The binder, a nanobody, covers a mostly helical surface of peptidyl-prolyl cis-trans isomerase C. One helix presents small and branched hydrophobic side chains, a short loop follows, and a second helix offers a more polar face.

Target sequence: MFGWNKKKKTASARHILVSDREQCEALKAVIEAGADFAEVAKQHSTCPSGKNGGDLGSFRERQMVKEFNDVVFSAELHKVHGPVKTQFGYHLIEITERSTDK

Starting binder: QVQLVESGGGSVQAGGSLRLSCAASGKISSDAILGWFRQAPGKEREGVAALNLGYDRTYYADSVKGRFTVSLDNAKNTVYLQMNSLKPEDTALYYCAAIMRPYDGGRPRGTKVYWGQGTQVTVSA

A model of the two together, with the target as the first chain:
Amino acid sequence: MFGWNKKKKTASARHILVSDREQCEALKAVIEAGADFAEVAKQHSTCPSGKNGGDLGSFRERQMVKEFNDVVFSAELHKVHGPVKTQFGYHLIEITERSTDK
Amino acid sequence: QVQLVESGGGSVQAGGSLRLSCAASGKISSDAILGWFRQAPGKEREGVAALNLGYDRTYYADSVKGRFTVSLDNAKNTVYLQMNSLKPEDTALYYCAAIMRPYDGGRPRGTKVYWGQGTQVTVSA
């Protein structure tokens, strides 16, 4: 009942990484028009996770770079967020689970 | 290196039909996503319909499902958008785009988007 598990917040997410904001926005628009996120990730993500549909598995808070982390631990689950700018490029992110939202 | 040219836009009364064409010059990769997008004045560009060649799947925004059909003529290297039962809210500048990894003889450098210049569709009440 008290603030338990506050030191070990975790989340699961998938993402698509591209090098350009316009590319990122075009992919987001196609996904919002019904394209499958995992198929788009396999075809177009520059991150190795793209081979598995962009799946990053589970990770702890602050394990990812700040901009990514801030979205994952604050934004709405099961919705595509982005473009999110990081040092790696532009991300589309979908949060699939978060320990504080069970 | 791909260039896209849209055509087929125009003015039509509500309930009417138009067919947009998007002719591609250059190679479209076999796993490209070919999409139609639109932008109305004062609004953000939105996805309308798409054909994912790699998975042979088509997708439509909810606002156009059952009214619009995307298709590809490989022989003409041309993507079409058949728009039926047009409404005033379909009024917009329509763009086609190819989302793919460039084929220039080198290793892919990641996804690139090639846009057409747009074709205007105006639907009057």

All structures and binding outcomes here are computed predictions, and none comes from an experiment. Residues are numbered sequentially along each chain, not by an antibody scheme. Each step makes changes to the template, the best binder so far, and is judged against it.

## Step 1: CDR2 and CDR3

Does the R57K+Y59E+I99Y variant enhance binding to the target?

Result: No, it sharply reduces predicted binding. In the template, binder I99 rests against target A26 and L27, while binder Y59 hydrogen-bonds to target E39, which binder R57 only grazes. The variant cannot be placed reliably. Glutamate may repel E39, or tyrosine may crowd the helix, but these effects cannot be separated.

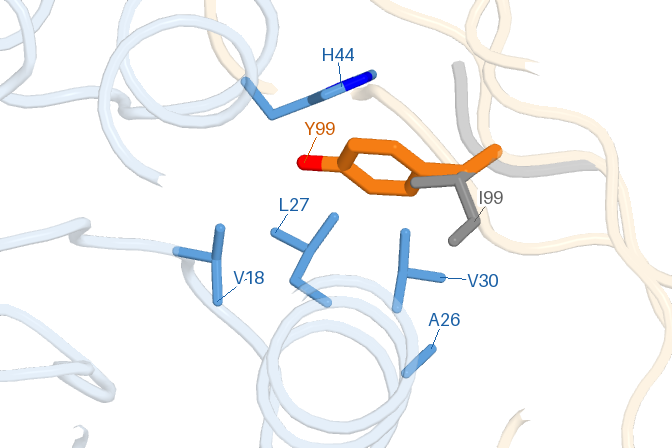
I99Y overlaid on the earlier pose near target A26, L27 and V30, with the old side chain gray, the new one orange and target residues blue. These views use one predicted model apiece and draw its polar contacts as dashes; the discussion ignores those that don't recur across predictions.

## Step 2: Position 56

Does binding rise after D56G?

Result: No, it is predicted to stay flat. Neither aspartate nor glycine at this CDR2 position keeps contact with the target. Binder R101 loses its hydrogen bond to the target Q43 backbone at no evident cost. The template stays.

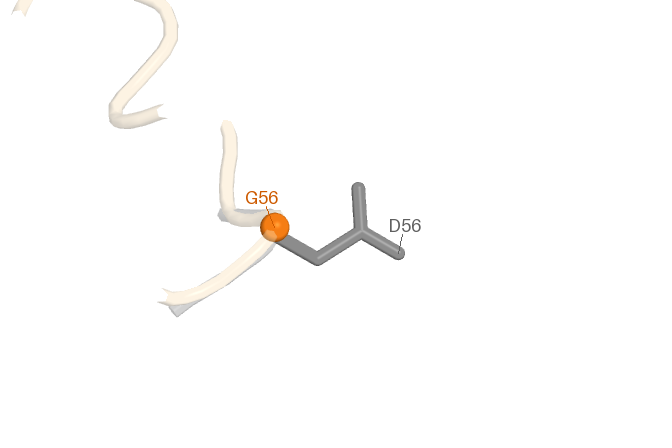
D56G, with no target residue close enough to draw.

## Step 3: CDR1 and CDR3

Is the interaction likely to be reinforced by D31H+I33Y+I99R?

Result: No, it is predicted to be badly undermined. The template's D31 backbone hydrogen-bonds to target Q43, and its I33 and I99 cover target V30, A26 and L27. No dependable arrangement emerges for the variant. Bulkier, more polar side chains probably suit this hydrophobic patch poorly.

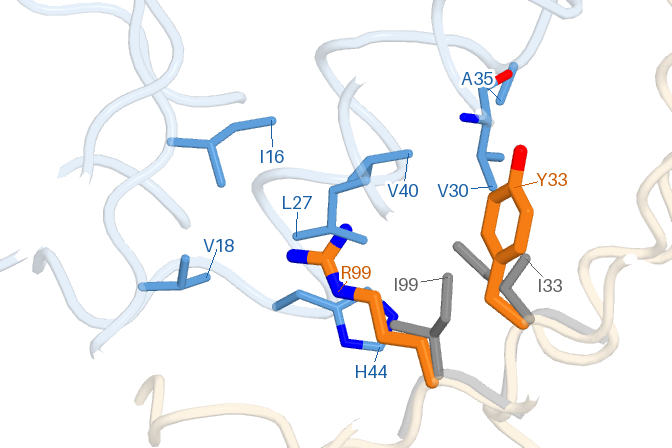
I99R and I33Y overlaid on the earlier pose, near target L27, V30, V40 and H44.

## Step 4: CDR1 and CDR2

Is I33V+Y55F+Y59M favourable or unfavourable for binding?

Result: Strongly unfavourable in the prediction. Binder Y55 lies against target E39 and Q43, and binder Y59 covers target G34 and A35 while bonding to E39. The changes remove both tyrosine hydroxyls and shorten the side chain over target V30. These modest losses may add up, though the variant's placement is uncertain.

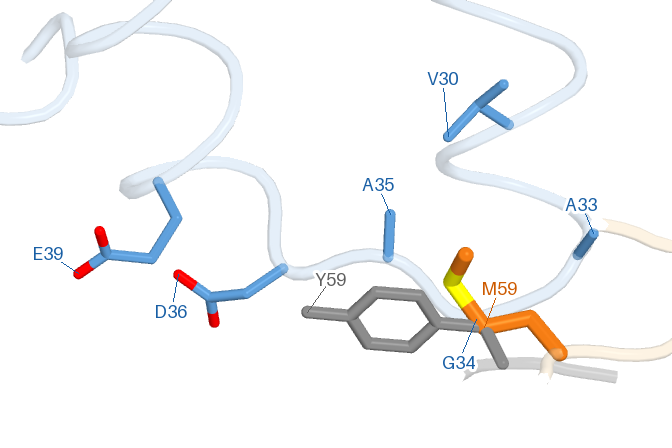
Y59M beside target G34, A35 and E39.

## Step 5: Positions 54, 57 and 112

Does the G54N+R57Y+K112R variant enhance binding?

Result: No, it reduces predicted binding. The original residues only brush target Q43, E39 and Q23, respectively, and the variant has no trustworthy pose. Such light contacts do not explain the loss.

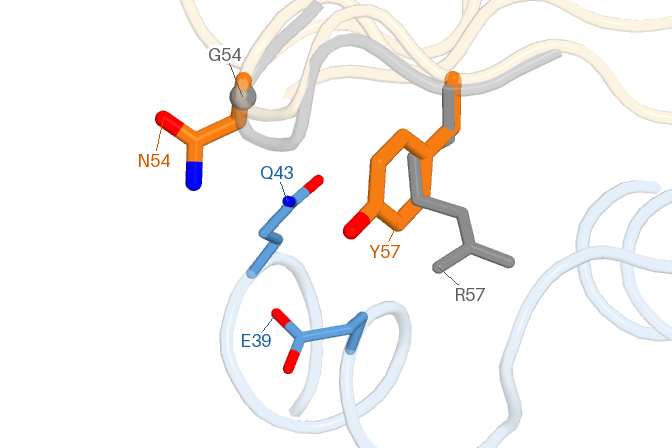
R57Y and G54N with target E39 and Q43.

## Step 6: Lysine at 52

Does binding rise after N52K?

Result: No, computed binding falls. Binder N52, in CDR2, hydrogen-bonds to target Q43, whereas the lysine variant finds no clear placement. A short amide can both donate and accept hydrogen bonds, and a long, charged donor probably cannot reproduce its fit.

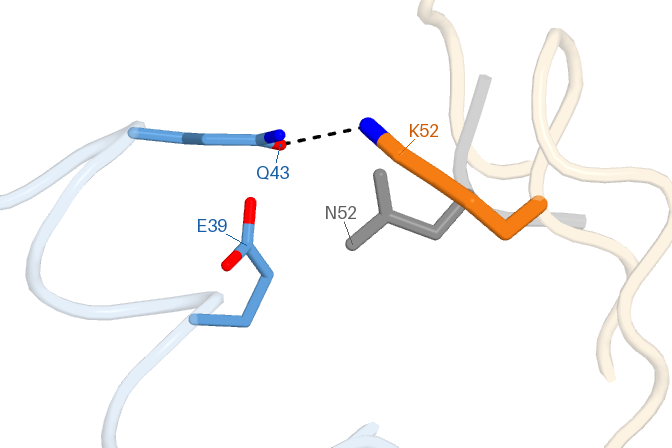
N52K with target E39 and Q43.

## Step 7: Positions 55, 59 and 101

Is the interaction likely to be reinforced by Y55P+Y59R+R101E?

Result: No, it is predicted to be left about as is. Binder P55 and E101 give up their predecessors' contacts around target E39 and Q43. Binder R59 leans on target G34 and hydrogen-bonds to its backbone. The whole binder sits differently, so this tie says little about what the original pose tolerates. The changes are not kept.

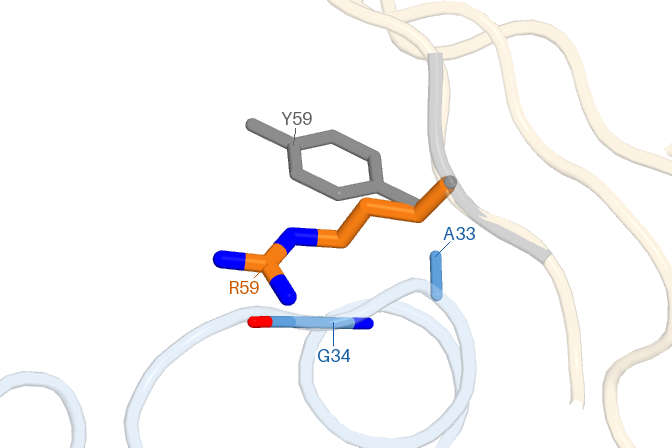
Y59R near target A33 and G34, with the old binder overlaid on the new pose.

## Step 8: Position 55

Is Y55R favourable or unfavourable for binding?

Result: Unfavourable, as modelled. The tyrosine lies along target E39 and Q43, but with arginine the binder's position becomes uncertain. An opposite charge near E39 is apparently not enough, perhaps because the positive target K42 is also close.

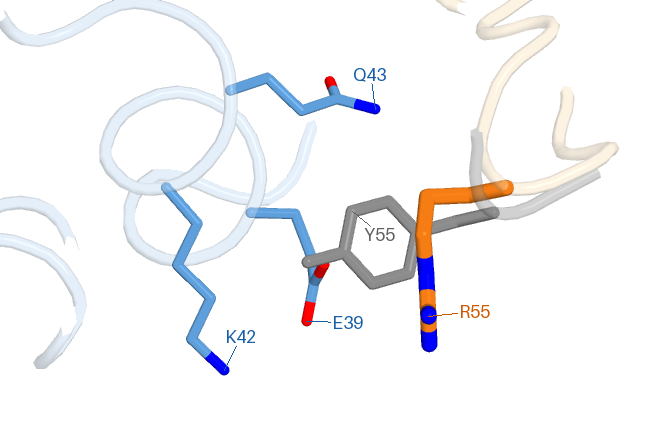
Y55R with target E39, K42 and Q43.

## Step 9: Position 112

Does the K112Q variant enhance binding?

Result: Yes, it enhances predicted binding. This CDR3 residue only skims target Q23 before and after, so the contacts do not explain the gain. Removing a positive charge may play a part. K112Q joins the template.

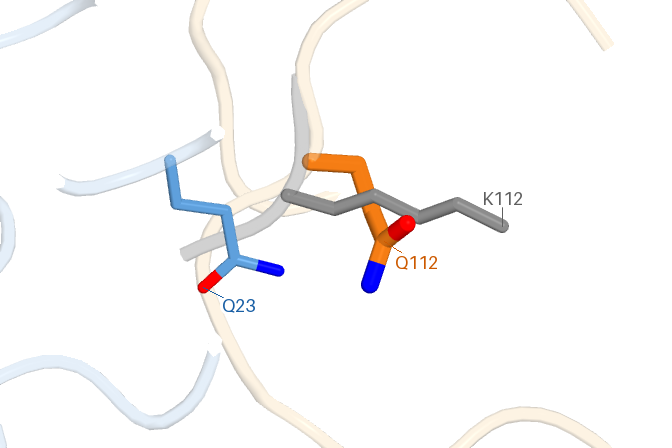
K112Q beside target Q23.

## Step 10: Positions 33, 112 and 113

Does binding rise after I33L+Q112Y+V113T?

Result: No, it is predicted to fall. Binder L33 reaches target H44 as well as V30, and binder Y112 hydrogen-bonds to target S19 and rests on Q23. However, threonine at 113 loses valine's contact with target A26. Elsewhere CDR3 gains contacts around target Q43 and H44, but binder R101 and T111 lose their hydrogen bonds. The added contacts apparently fail to repay those displaced.

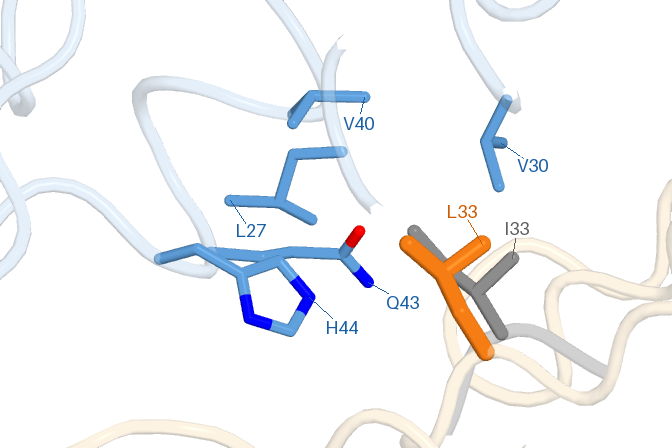
I33L among target L27, V30, V40 and H44.

## Step 11: Tyrosine at 52

Is the interaction likely to be reinforced by N52Y?

Result: No, it is expected to be severely undermined. The asparagine that bonds to target Q43 is gone, and no reliable complex is predicted. Together with N52K, this suggests a site with room for a compact polar side chain and little more.

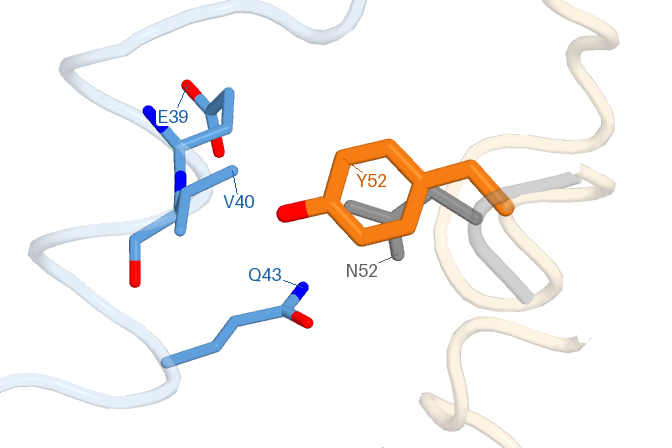
N52Y with target E39, V40 and Q43.

## Step 12: Position 111

Is T111A favourable or unfavourable for binding?

Result: Neither; it looks neutral in the prediction. Binder T111, in CDR3, touches and hydrogen-bonds to target H44, and its backbone bonds to target Q23. Alanine has only a faint contact with target D20. Those bonds may be worth little more than bonds to water. The template keeps threonine.

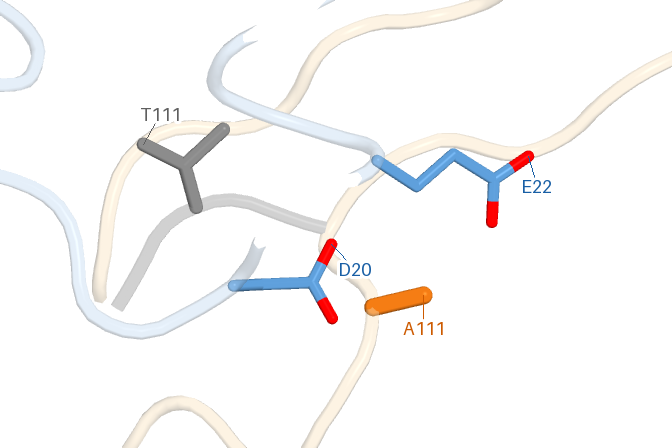
T111A near target D20 and E22, with the old binder overlaid on the new pose.

## Step 13: Position 100

Does the M100E variant enhance binding?

Result: Yes, modelled binding improves. Both side chains at this CDR3 position merely graze target H44, and binder R101 loses its bond to the target Q43 backbone. The contacts leave the gain unexplained, although, like K112Q, this change makes the binder's charge more negative. M100E is carried forward.

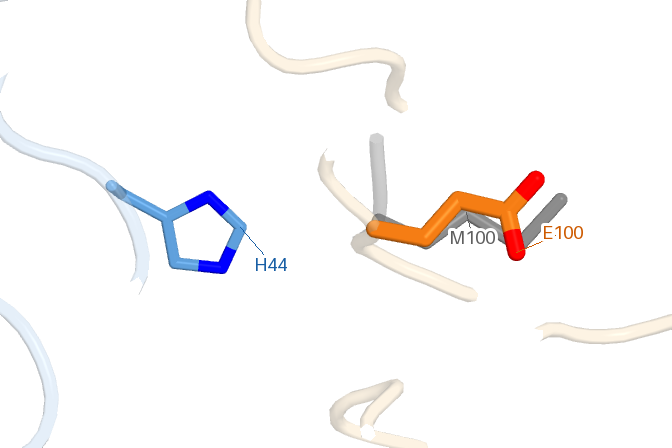
M100E beside target H44.

## Step 14: Positions 50, 100 and 111

Does binding rise after A50V+E100P+T111V?

Result: No, predicted binding stays about level. Binder V50 meets target V30 more fully than alanine does, and the binder backbone at 100 gains a hydrogen bond to target H44. Meanwhile binder V111 disengages, and binder D31 and Y60 lose their backbone bonds to target Q43 and A33. Gains and losses seem to cancel, and the template stays.

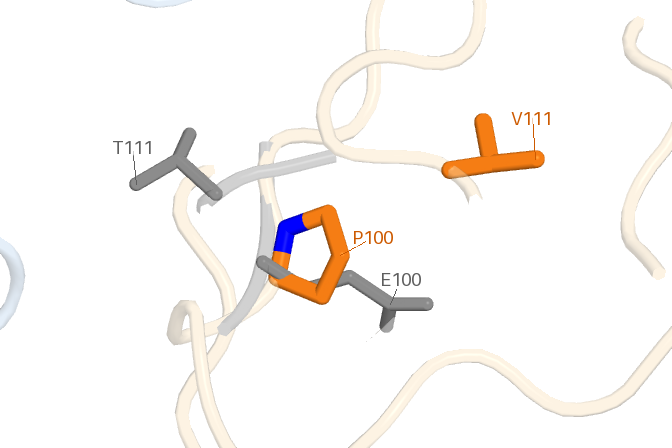
T111V and E100P, with the old binder overlaid on the new pose and no target residue close enough to draw.

## Step 15: Positions 56, 102 and 108

Is the interaction likely to be reinforced by D56G+P102R+P108F?

Result: Yes, it is predicted to be greatly reinforced. Binder P108 has no lasting contact, but F108 settles against target H44 and T46. Binder R101 shifts from target H44 and S45 to Q43, regaining its bond to that backbone. Positions 56 and 102 hold no consistent contact before or after. The aromatic ring is the likeliest contributor, especially as D56G alone is neutral in step 2, but no variant isolates it. All three changes enter the template.

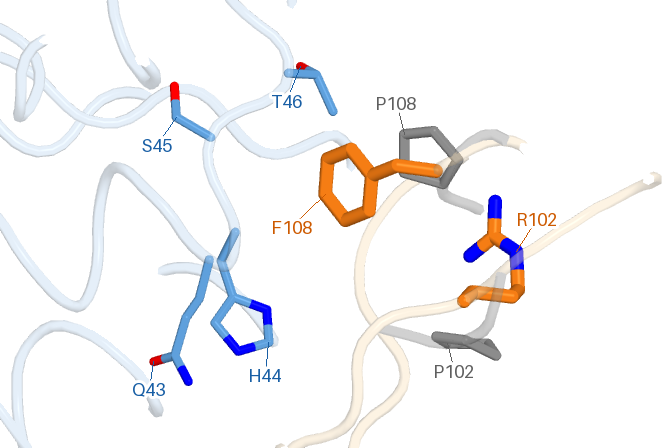
P108F and P102R with target Q43, H44, S45 and T46.

## Step 16: Positions 57, 108 and 109

Is R57N+F108I+R109Y favourable or unfavourable for binding?

Result: Highly unfavourable, as computed. In this template binder R57 forms a salt bridge with target E39, which asparagine reduces to a hydrogen bond. Binder I108 touches target Q43 and H44 but lets go of T46, which position 109 only brushes with either side chain. Binder R101 also loses its bond to target Q43. Losing the charge pair, the flat ring or both could account for the drop.

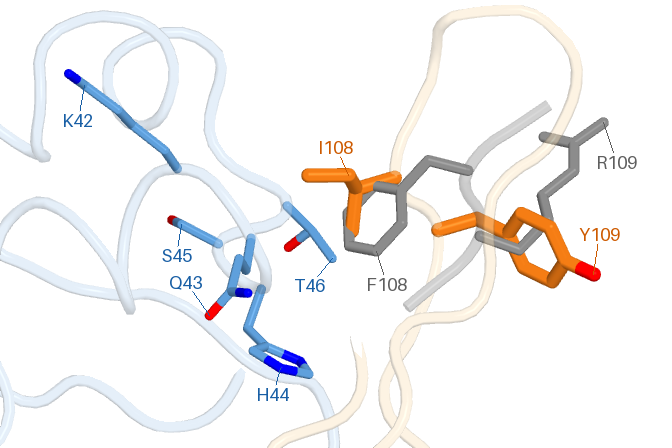
F108I and R109Y with target Q43, H44 and T46.

## Step 17: Positions 54, 55 and 101

Does the G54T+Y55H+R101Q variant enhance binding?

Result: No, it greatly reduces predicted binding. Binder T54 lacks glycine's light touch on target Q43. Binder H55 hydrogen-bonds to target E39 but leaves Q43, and binder Q101 turns from Q43 to target Q23 and H44. Binder D31 also loses its bond to Q43, while binder R57 and I99 lose packing against target E39 and L27. The broad retreat from target Q43 is a plausible cause.

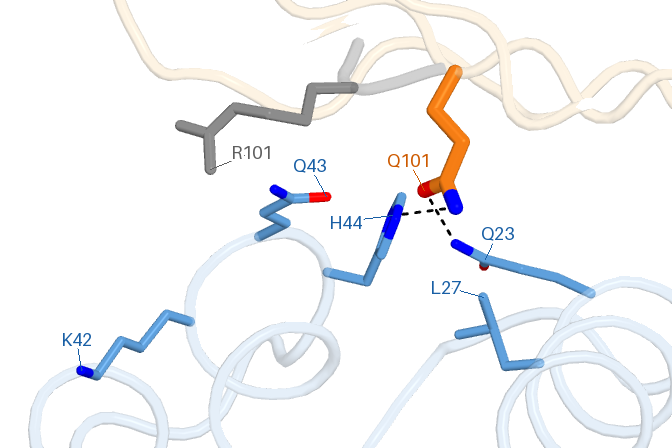
R101Q with target Q23, Q43 and H44.

## What the target wants

The best design is the template from step 15, carrying D56G+M100E+P102R+P108F+K112Q. It is predicted to bind far better than the start, with a confidently modelled interface.

Final binder: QVQLVESGGGSVQAGGSLRLSCAASGKISSDAILGWFRQAPGKEREGVAALNLGYGRTYYADSVKGRFTVSLDNAKNTVYLQMNSLKPEDTALYYCAAIERRYDGGRFRGTQVYWGQGTQVTVSA

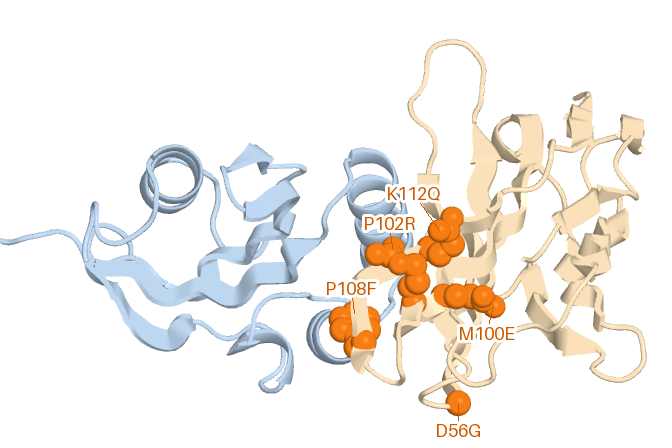
The final complex, with the target pale blue, the binder pale orange and side chains that differ from the start as orange spheres.

The predictions favor hydrophobic cover for target A26, L27, A29 and V30, supplied by binder I33, F37, I99 and V113. Alongside it, the backbones of binder Y60 and A61 pair with that of target A33. On the polar face, they favor a compact amide at binder 52, with D31, Y55 and R101 also gathered around target Q43, and binder R57 and Y59 offering charge and hydrogen bonding to target E39. In CDR3 they favor glutamine at 112 and glutamate at 100, for reasons the contacts do not reveal, and probably an aromatic ring at 108 against target H44 and T46.

They disfavor lysine or tyrosine at binder 52 and arginine at 55. On the weaker evidence of combined changes, they also argue against bulky polar residues at 33 and 99, and against giving up the arginine at 57 together with the ring at 108.